Nanobody variants against the RNA-binding protein KhpA

The target was KhpA, an RNA-binding protein from Chloroflexota, and the chain used here may represent just one domain of it. The site covered a stretch of strands rich in basic side chains, together with the neighbouring helical and loop residues.

Target sequence: MKELVEFIARSLVENPDAVRVKTRRSGSNLHVRVTASPEDTGRLIGRRGRTAQAIRSVVKVAGMRRGLRVTVDID

Starting nanobody (VHH) sequence: EVQLVESGGGLVQPGGSLTLSCAASGFTVSSLRMAWYRQAPGKKRELVAYIDRRGKTSYMKSVKGRFTISRDNAKNSVYLQMNSLRAEDTAVYYCAADDPDYFYDYWGQGTLVTVSS

The predicted pose of the binder on its target:
């Protein structure tokens, strides 16, 4: 899961080396926290949050295949 | 125990300058990626600037060219020099440290910056 989110986030940003993904699992809940450079945070969120919503949708499908409820926070 | 203490906030007129300081203890500031965040009333917290372990800096677009993050390893401190301040820069500013082995960042208590005539 971490690697999937890293791949997506690094693909969307201008500075992929600044991308950091952290995960923490509690039972069937997986918490994912993504950070990027300040210039790239807006790209990950997108207008009206639409890019962040798309990221969450992809991760949700991948999590369902593993029996996980995934929450993604983009800082 | 990690501790971050911000200082230097206050009231300043538009166009003015202010220097924020962040004194760290419990770790060496050069060992972690250090950042300044801010949160204005009614808004989400946003990443303003960071300085990584190698000293590379990055800034949000609206502050680039006006703000400078720096690090003083001898004083174990991080600074945010804020120039050409605007009303939209009014916020509580937080110092943060990003430990890659820990899920949450370390945070200070914040320092208020008010930009008003």
């Amino acid at each position: 899961m971490k690697e999937l989110v890293e791949f997506i986030a690094r693909s969307l940003v201008e500075n992929p080396d600044a991308v950091r993904v952290k995960t923490r699992r509690s039972g069937s809940n997986l918490h994912v926290r993504v950070t990027a450079s300040p210039e790239d945070t807006g790209r990950l969120i997108g207008r009206r949050g639409r890019t962040a919503q798309a990221i969450r949708s992809v991760v949700k499908v991948a999590g369902m295949r593993r029996g996980l409820r995934v929450t993604v926070d983009i800082d | 125990e990690v501790q971050l203490v911000e200082s230097g906030g206050g009231l300043v007129q538009p166009g003015g300058s202010l220097t924020l300081s962040c004194a760290a203890s419990g770790f060496t500031v050069s060992s972690l990626r250090m950042a300044w965040y801010r949160q204005a009333p009614g808004k989400k917290r946003e990443l303003v600037a960071y300085i990584d372990r190698r000293g590379k800096t990055s800034y949000m677009k609206s502050v680039k060219g006006r703000f400078t993050i720096s690090r003083d390893n001898a004083k174990n401190s991080v600074y945010l020099q804020m120039n050409s301040l605007r009303a939209e820069d009014t916020a509580v500013y937080y110092c943060a440290a990003d430990d890659p082995d820990y899920f949450y960042d370390y945070w200070g208590q914040g320092t208020l910056v008010t930009v008003s005539s």

All structures were predicted, and every binding outcome was computed from their interfaces rather than measured. Residues are numbered sequentially along each chain, not by an antibody scheme. Each variant was compared with its parent, the best design up to that point.

In the starting model, the binder's CDR3, from D98 to D105, lay along target R20, K22, T23, R24, H31 and R33. Binder L47, Y50 and S58 gathered around target P38, while the binder's own R33, in CDR1, hydrogen-bonded to the backbone of target A18. Framework residues R45 and K64 formed salt bridges with target D75 and E39, respectively.

P100D, in CDR3, was predicted to weaken binding severely. The proline had only grazed target R20 and K22, and with aspartate in its place the nanobody could not be positioned reliably. An acid beside two basic residues might look attractive, but proline also restricts the backbone, and its loss may have unsettled the loop.

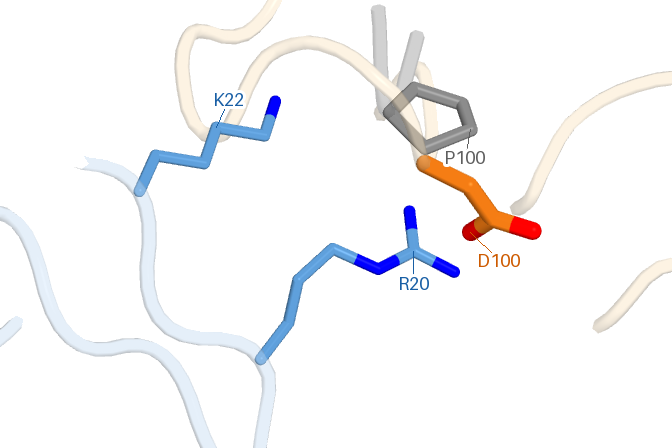
P100D is overlaid on the parent's pose, with the old side chain in gray, the new one in orange and target R20 and K22 in blue. Dashes in these pictures mark polar contacts in a single prediction; some don't hold up in repeat predictions, and the text doesn't count them.

Y50R, in CDR2, gave a far poorer predicted binder. The tyrosine had rested against target A18, S37 and P38, whereas the arginine variant had no well-defined binding mode. These small, uncharged residues probably suit a flat ring better than a flexible chain ending in a positive charge.

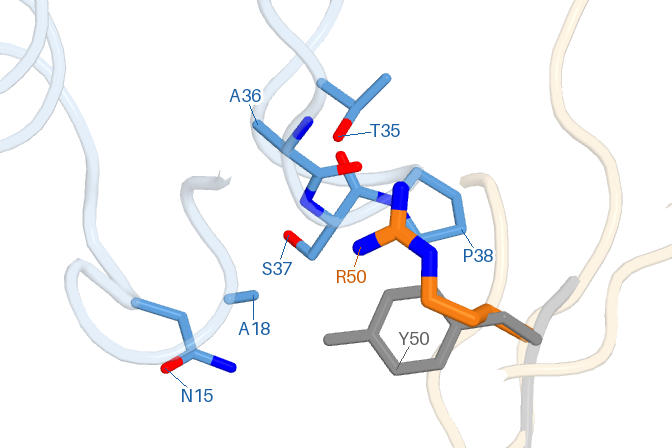
Y50R is placed on the parent's pose near target A18, S37 and P38.

Y50W was predicted to strengthen binding, and the variant became the parent. Tryptophan lay against the same target residues as tyrosine had: A18, S37 and P38. With the partners unchanged, the gain may have come from the broader indole ring covering this patch more fully.

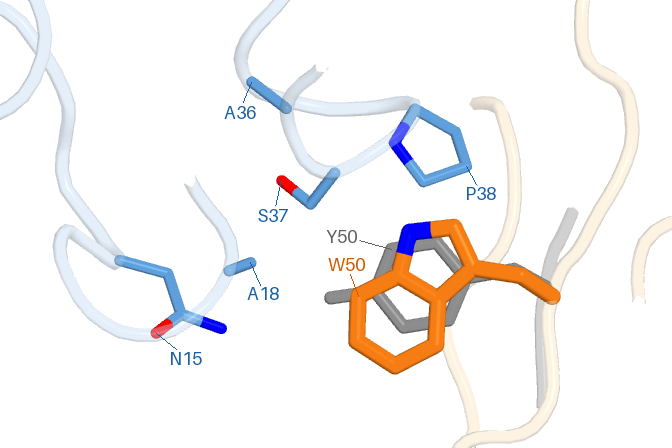
Y50W is shown with target N15, A18, A36, S37 and P38.

S58V+F103Q was predicted to be strongly deleterious. In the parent, binder S58 touched target P38, while binder F103 lay against target K22, T23, R24, H31 and R33 and made a backbone hydrogen bond to that R33. No dependable complex emerged for the variant. Losing such a well-surrounded ring is a plausible cause, but the effects of the two mutations could not be separated.

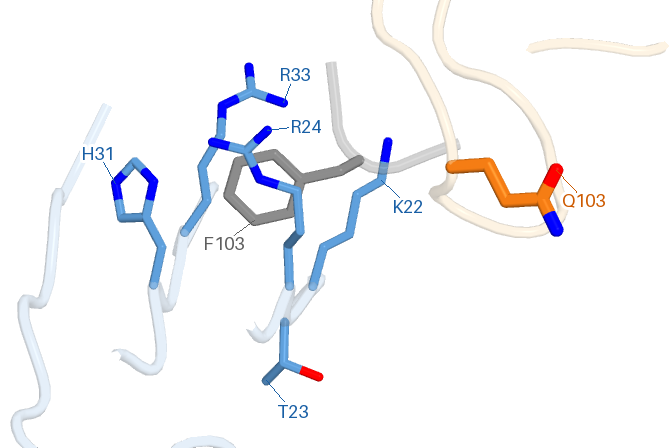
The F103Q mutation is overlaid on the parent's pose among target K22, T23, R24, H31 and R33.

D98K+Y102W, both in CDR3, made a much poorer predicted binder. Binder D98 had formed salt bridges with target R20 and K22 and a backbone hydrogen bond to R20, and binder Y102 had a backbone hydrogen bond to K22. The variant's placement was uncertain. Lysine would put a positive charge beside two others, which suggests repulsion, although the bulkier residue at 102 may also have contributed.

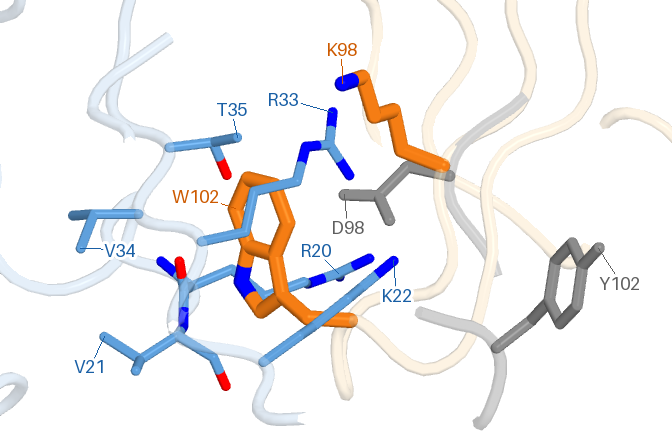
D98K+Y102W is superimposed on the parent's pose beside target R20, K22, R33 and T35.

Y104F sharply weakened predicted binding. This CDR3 tyrosine had both leaned on target R24 and hydrogen-bonded to it, and the phenylalanine variant found no convincing orientation. Since the two residues differ only by a hydroxyl, that group appeared to matter in this parent, perhaps through its polar contact with the arginine.

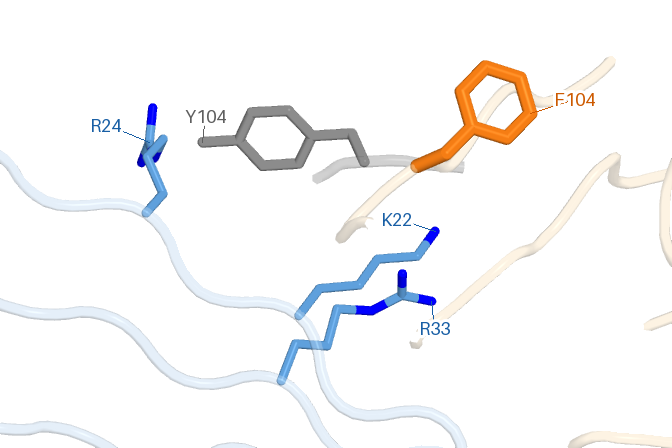
Y104F is laid over the parent's pose with target K22, R24 and R33.

P100E was predicted to be highly deleterious. The proline's marginal contact with target R20 and K22 gave way to a model too uncertain to interpret. Glutamate reaches further than aspartate but fared similarly, consistent with a need for proline's backbone constraint that neither acid could meet.

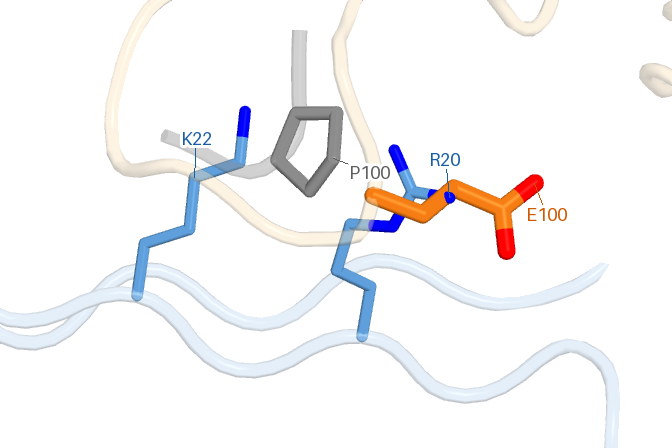
P100E is set on the parent's pose next to target R20 and K22.

S58W, in CDR2, produced a far poorer predicted binder. The small serine had sat against target P38, and with tryptophan there the complex was no longer well defined. Binder L47 and W50 were also near that proline, so there may have been no room for another large side chain.

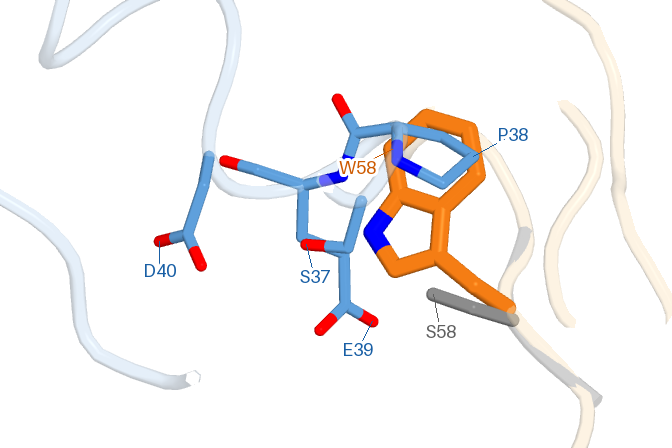
S58W is overlaid on the parent's pose by target S37, P38, E39 and D40.

D105E was predicted to weaken binding greatly. In this parent, the CDR3 aspartate formed a salt bridge with target R33, but no trustworthy contacts could be assigned to the glutamate. The charge was unchanged, so the extra methylene may have misplaced the carboxylate or disturbed the base of the loop.

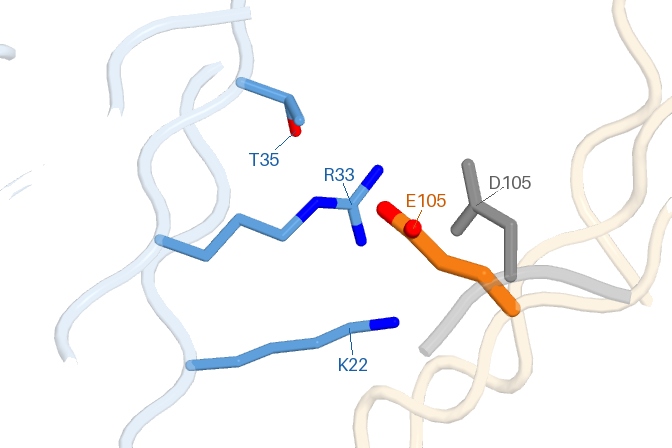
D105E is placed on the parent's pose with target K22, R33 and T35.

Y59F+D99P was predicted to be beneficial, and both mutations joined Y50W in the new parent. Binder position 59, in CDR2, only brushed target P38 and E39 with either ring. Position 99, in CDR3, kept its backbone hydrogen bond to target K22. The contacts therefore did not explain the gain, though proline might have steadied the loop in a shape suited to that bond.

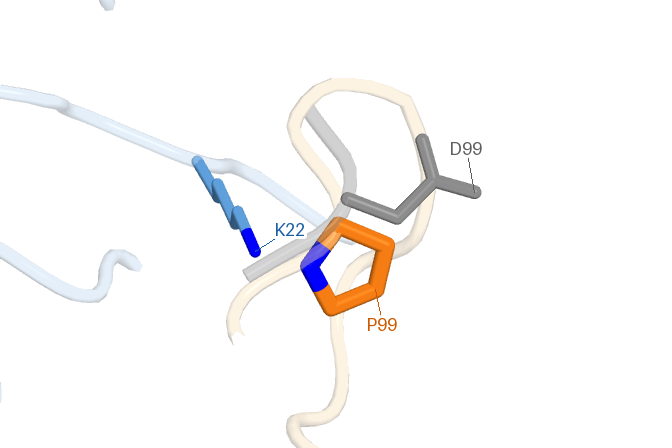
The D99P mutation is shown beside target K22.

F59Y was predicted to be neutral, and the parent kept F59. The restored tyrosine, like phenylalanine, made only glancing contact with target P38 and E39. Because this variant retained P99 and ranked about level with the double mutant, it pointed to D99P as the source of the preceding gain.

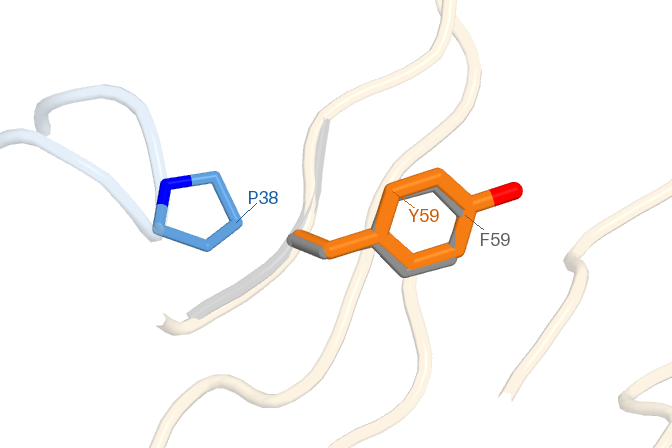
F59Y is shown near target P38.

W50T was a poorer predicted binder than the parent. Tryptophan had by now spread across target A18, T35, A36, S37 and P38, whereas threonine reached only P38. The nanobody still sat on the target, but the short side chain left most of the patch uncovered, supporting the idea that a broad surface was useful here.

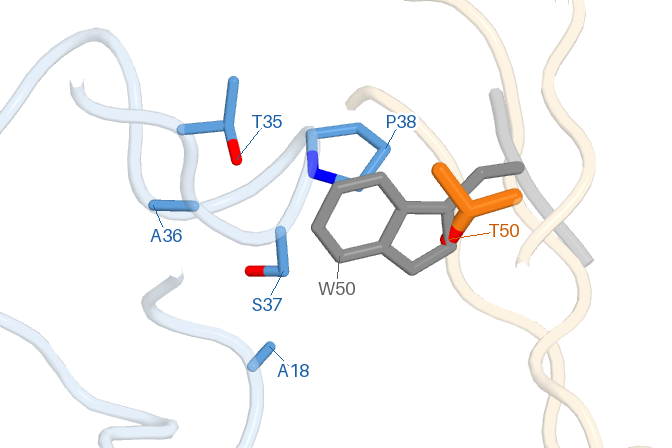
W50T is drawn with target A18, T35, A36, S37 and P38.

Y102Q strengthened predicted binding and was carried forward with Y50W, Y59F and D99P. Both tyrosine and glutamine made a backbone hydrogen bond to target K22, so the contacts offered no clear reason for the improvement. A smaller polar side chain may simply have suited a position where the ring had no target surface to rest on.

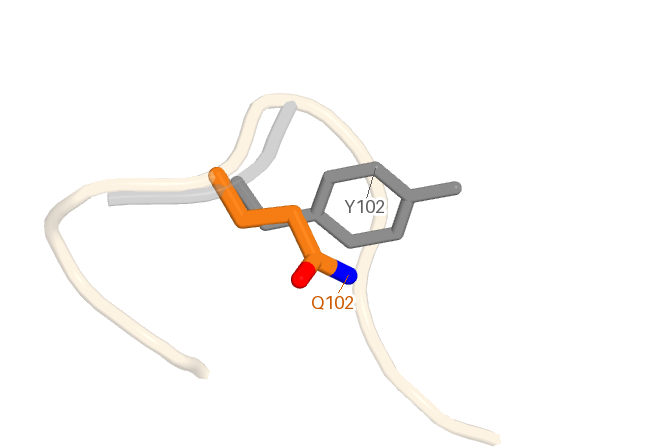
Y102Q is shown in close-up, with no target residue near enough to be drawn.

W50K was predicted to be severely deleterious. Lysine made a hydrogen bond to the backbone of target A36 but gave up tryptophan's packing against A18, A36, S37 and P38. Elsewhere, binder R33 lost a hydrogen bond to target T35, and binder S58 lost contact with target P38. As with arginine, a flexible cation seemed a poor substitute for a ring, which may also have helped to seat its neighbours.

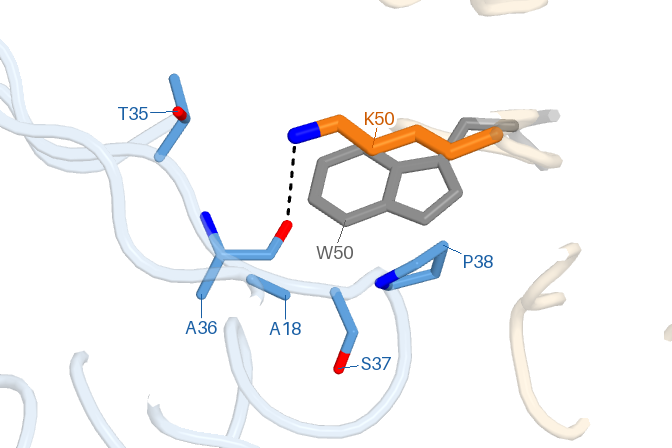
W50K appears alongside target A18, T35, A36, S37 and P38.

D98E weakened predicted binding. Glutamate preserved the backbone hydrogen bond, packing and salt bridge with target R20 and added a hydrogen bond to target T35, but it lost the salt bridge with target K22. The shorter aspartate apparently held its charge where both basic residues could share it, and the new bond did not seem to compensate.

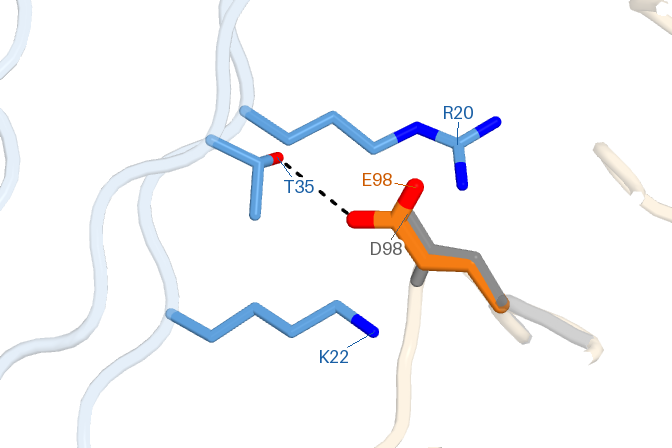
D98E is shown with target R20, K22 and T35.

P100N yielded a much poorer predicted binder. In this parent the proline rested against target R20, and the asparagine variant could not be placed with any certainty. Asparagine is uncharged, so negative charge alone was unlikely to explain the earlier results at this position. All three replacements removed the proline ring and its hold on the backbone.

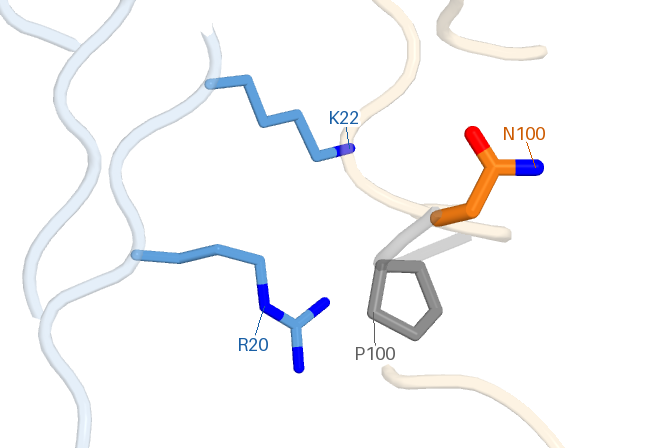
P100N is superimposed on the parent's pose near target R20 and K22.

D98W was predicted to weaken binding drastically. The aspartate had paired with target R20 and K22, whereas the tryptophan variant had no reliable bound arrangement. An indole can stack against basic side chains, but here it probably could not replace the salt bridges, and its bulk may have crowded the loop.

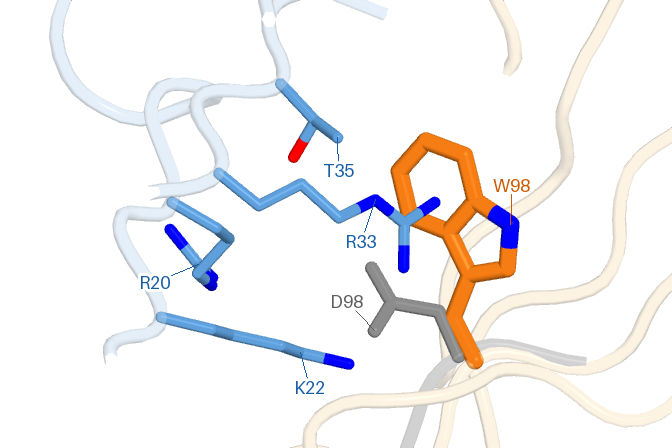
D98W is laid over the parent's pose among target R20, K22, R33 and T35.

The highest-ranked design carried Y50W+Y59F+D99P+Y102Q. It was a far better predicted binder than the starting nanobody, and its interface was modelled with confidence.

Final sequence: EVQLVESGGGLVQPGGSLTLSCAASGFTVSSLRMAWYRQAPGKKRELVAWIDRRGKTSFMKSVKGRFTISRDNAKNSVYLQMNSLRAEDTAVYYCAADPPDQFYDYWGQGTLVTVSS

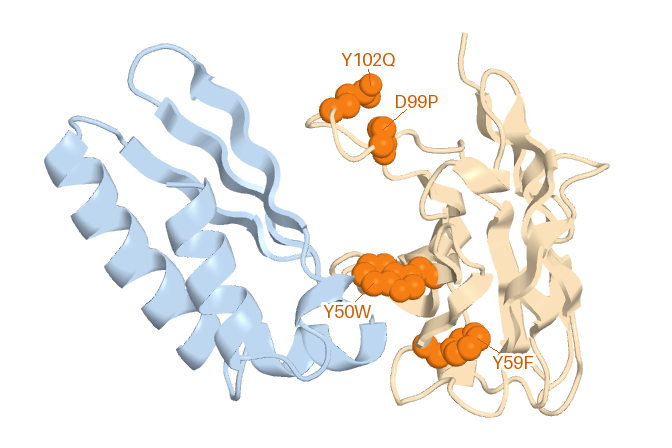
The whole final complex is shown with the target in pale blue, the binder in pale orange and the side chains that differ from the start as orange spheres.

Along the target's basic strands, the predictions favored a CDR3 with short acidic side chains. Binder D98 bridged target R20 and K22, and binder D105 bridged target K22 and R33 in the final model; even glutamate was poorer at either position. Proline was preferred at binder positions 99 and 100, plausibly to shape a loop that made several backbone hydrogen bonds, and glutamine was preferred to tyrosine at 102. Binder F103 and Y104 supplied aromatic packing around target R24. F103 was changed only in a double mutant, so its importance rested mainly on its contacts. Tyrosine was strongly favored over phenylalanine at 104, although its hydrogen bond was absent from the final model.

On the patch around target A18 and P38, the predictions favored a broad aromatic residue at binder position 50, with tryptophan the best of those tried, and the small serine at 58. Position 59 accepted phenylalanine or tyrosine. Binder R33, L47 and K64 were never varied, but they supported the final interface through hydrogen bonds to target A18 and T35, packing against P38 and a salt bridge with E39, respectively. The changes to avoid, on these predictions, were small or positively charged residues at binder position 50, a bulky residue at 58, longer side chains at 98 or 105, and loss of either the proline at 100 or the hydroxyl at 104.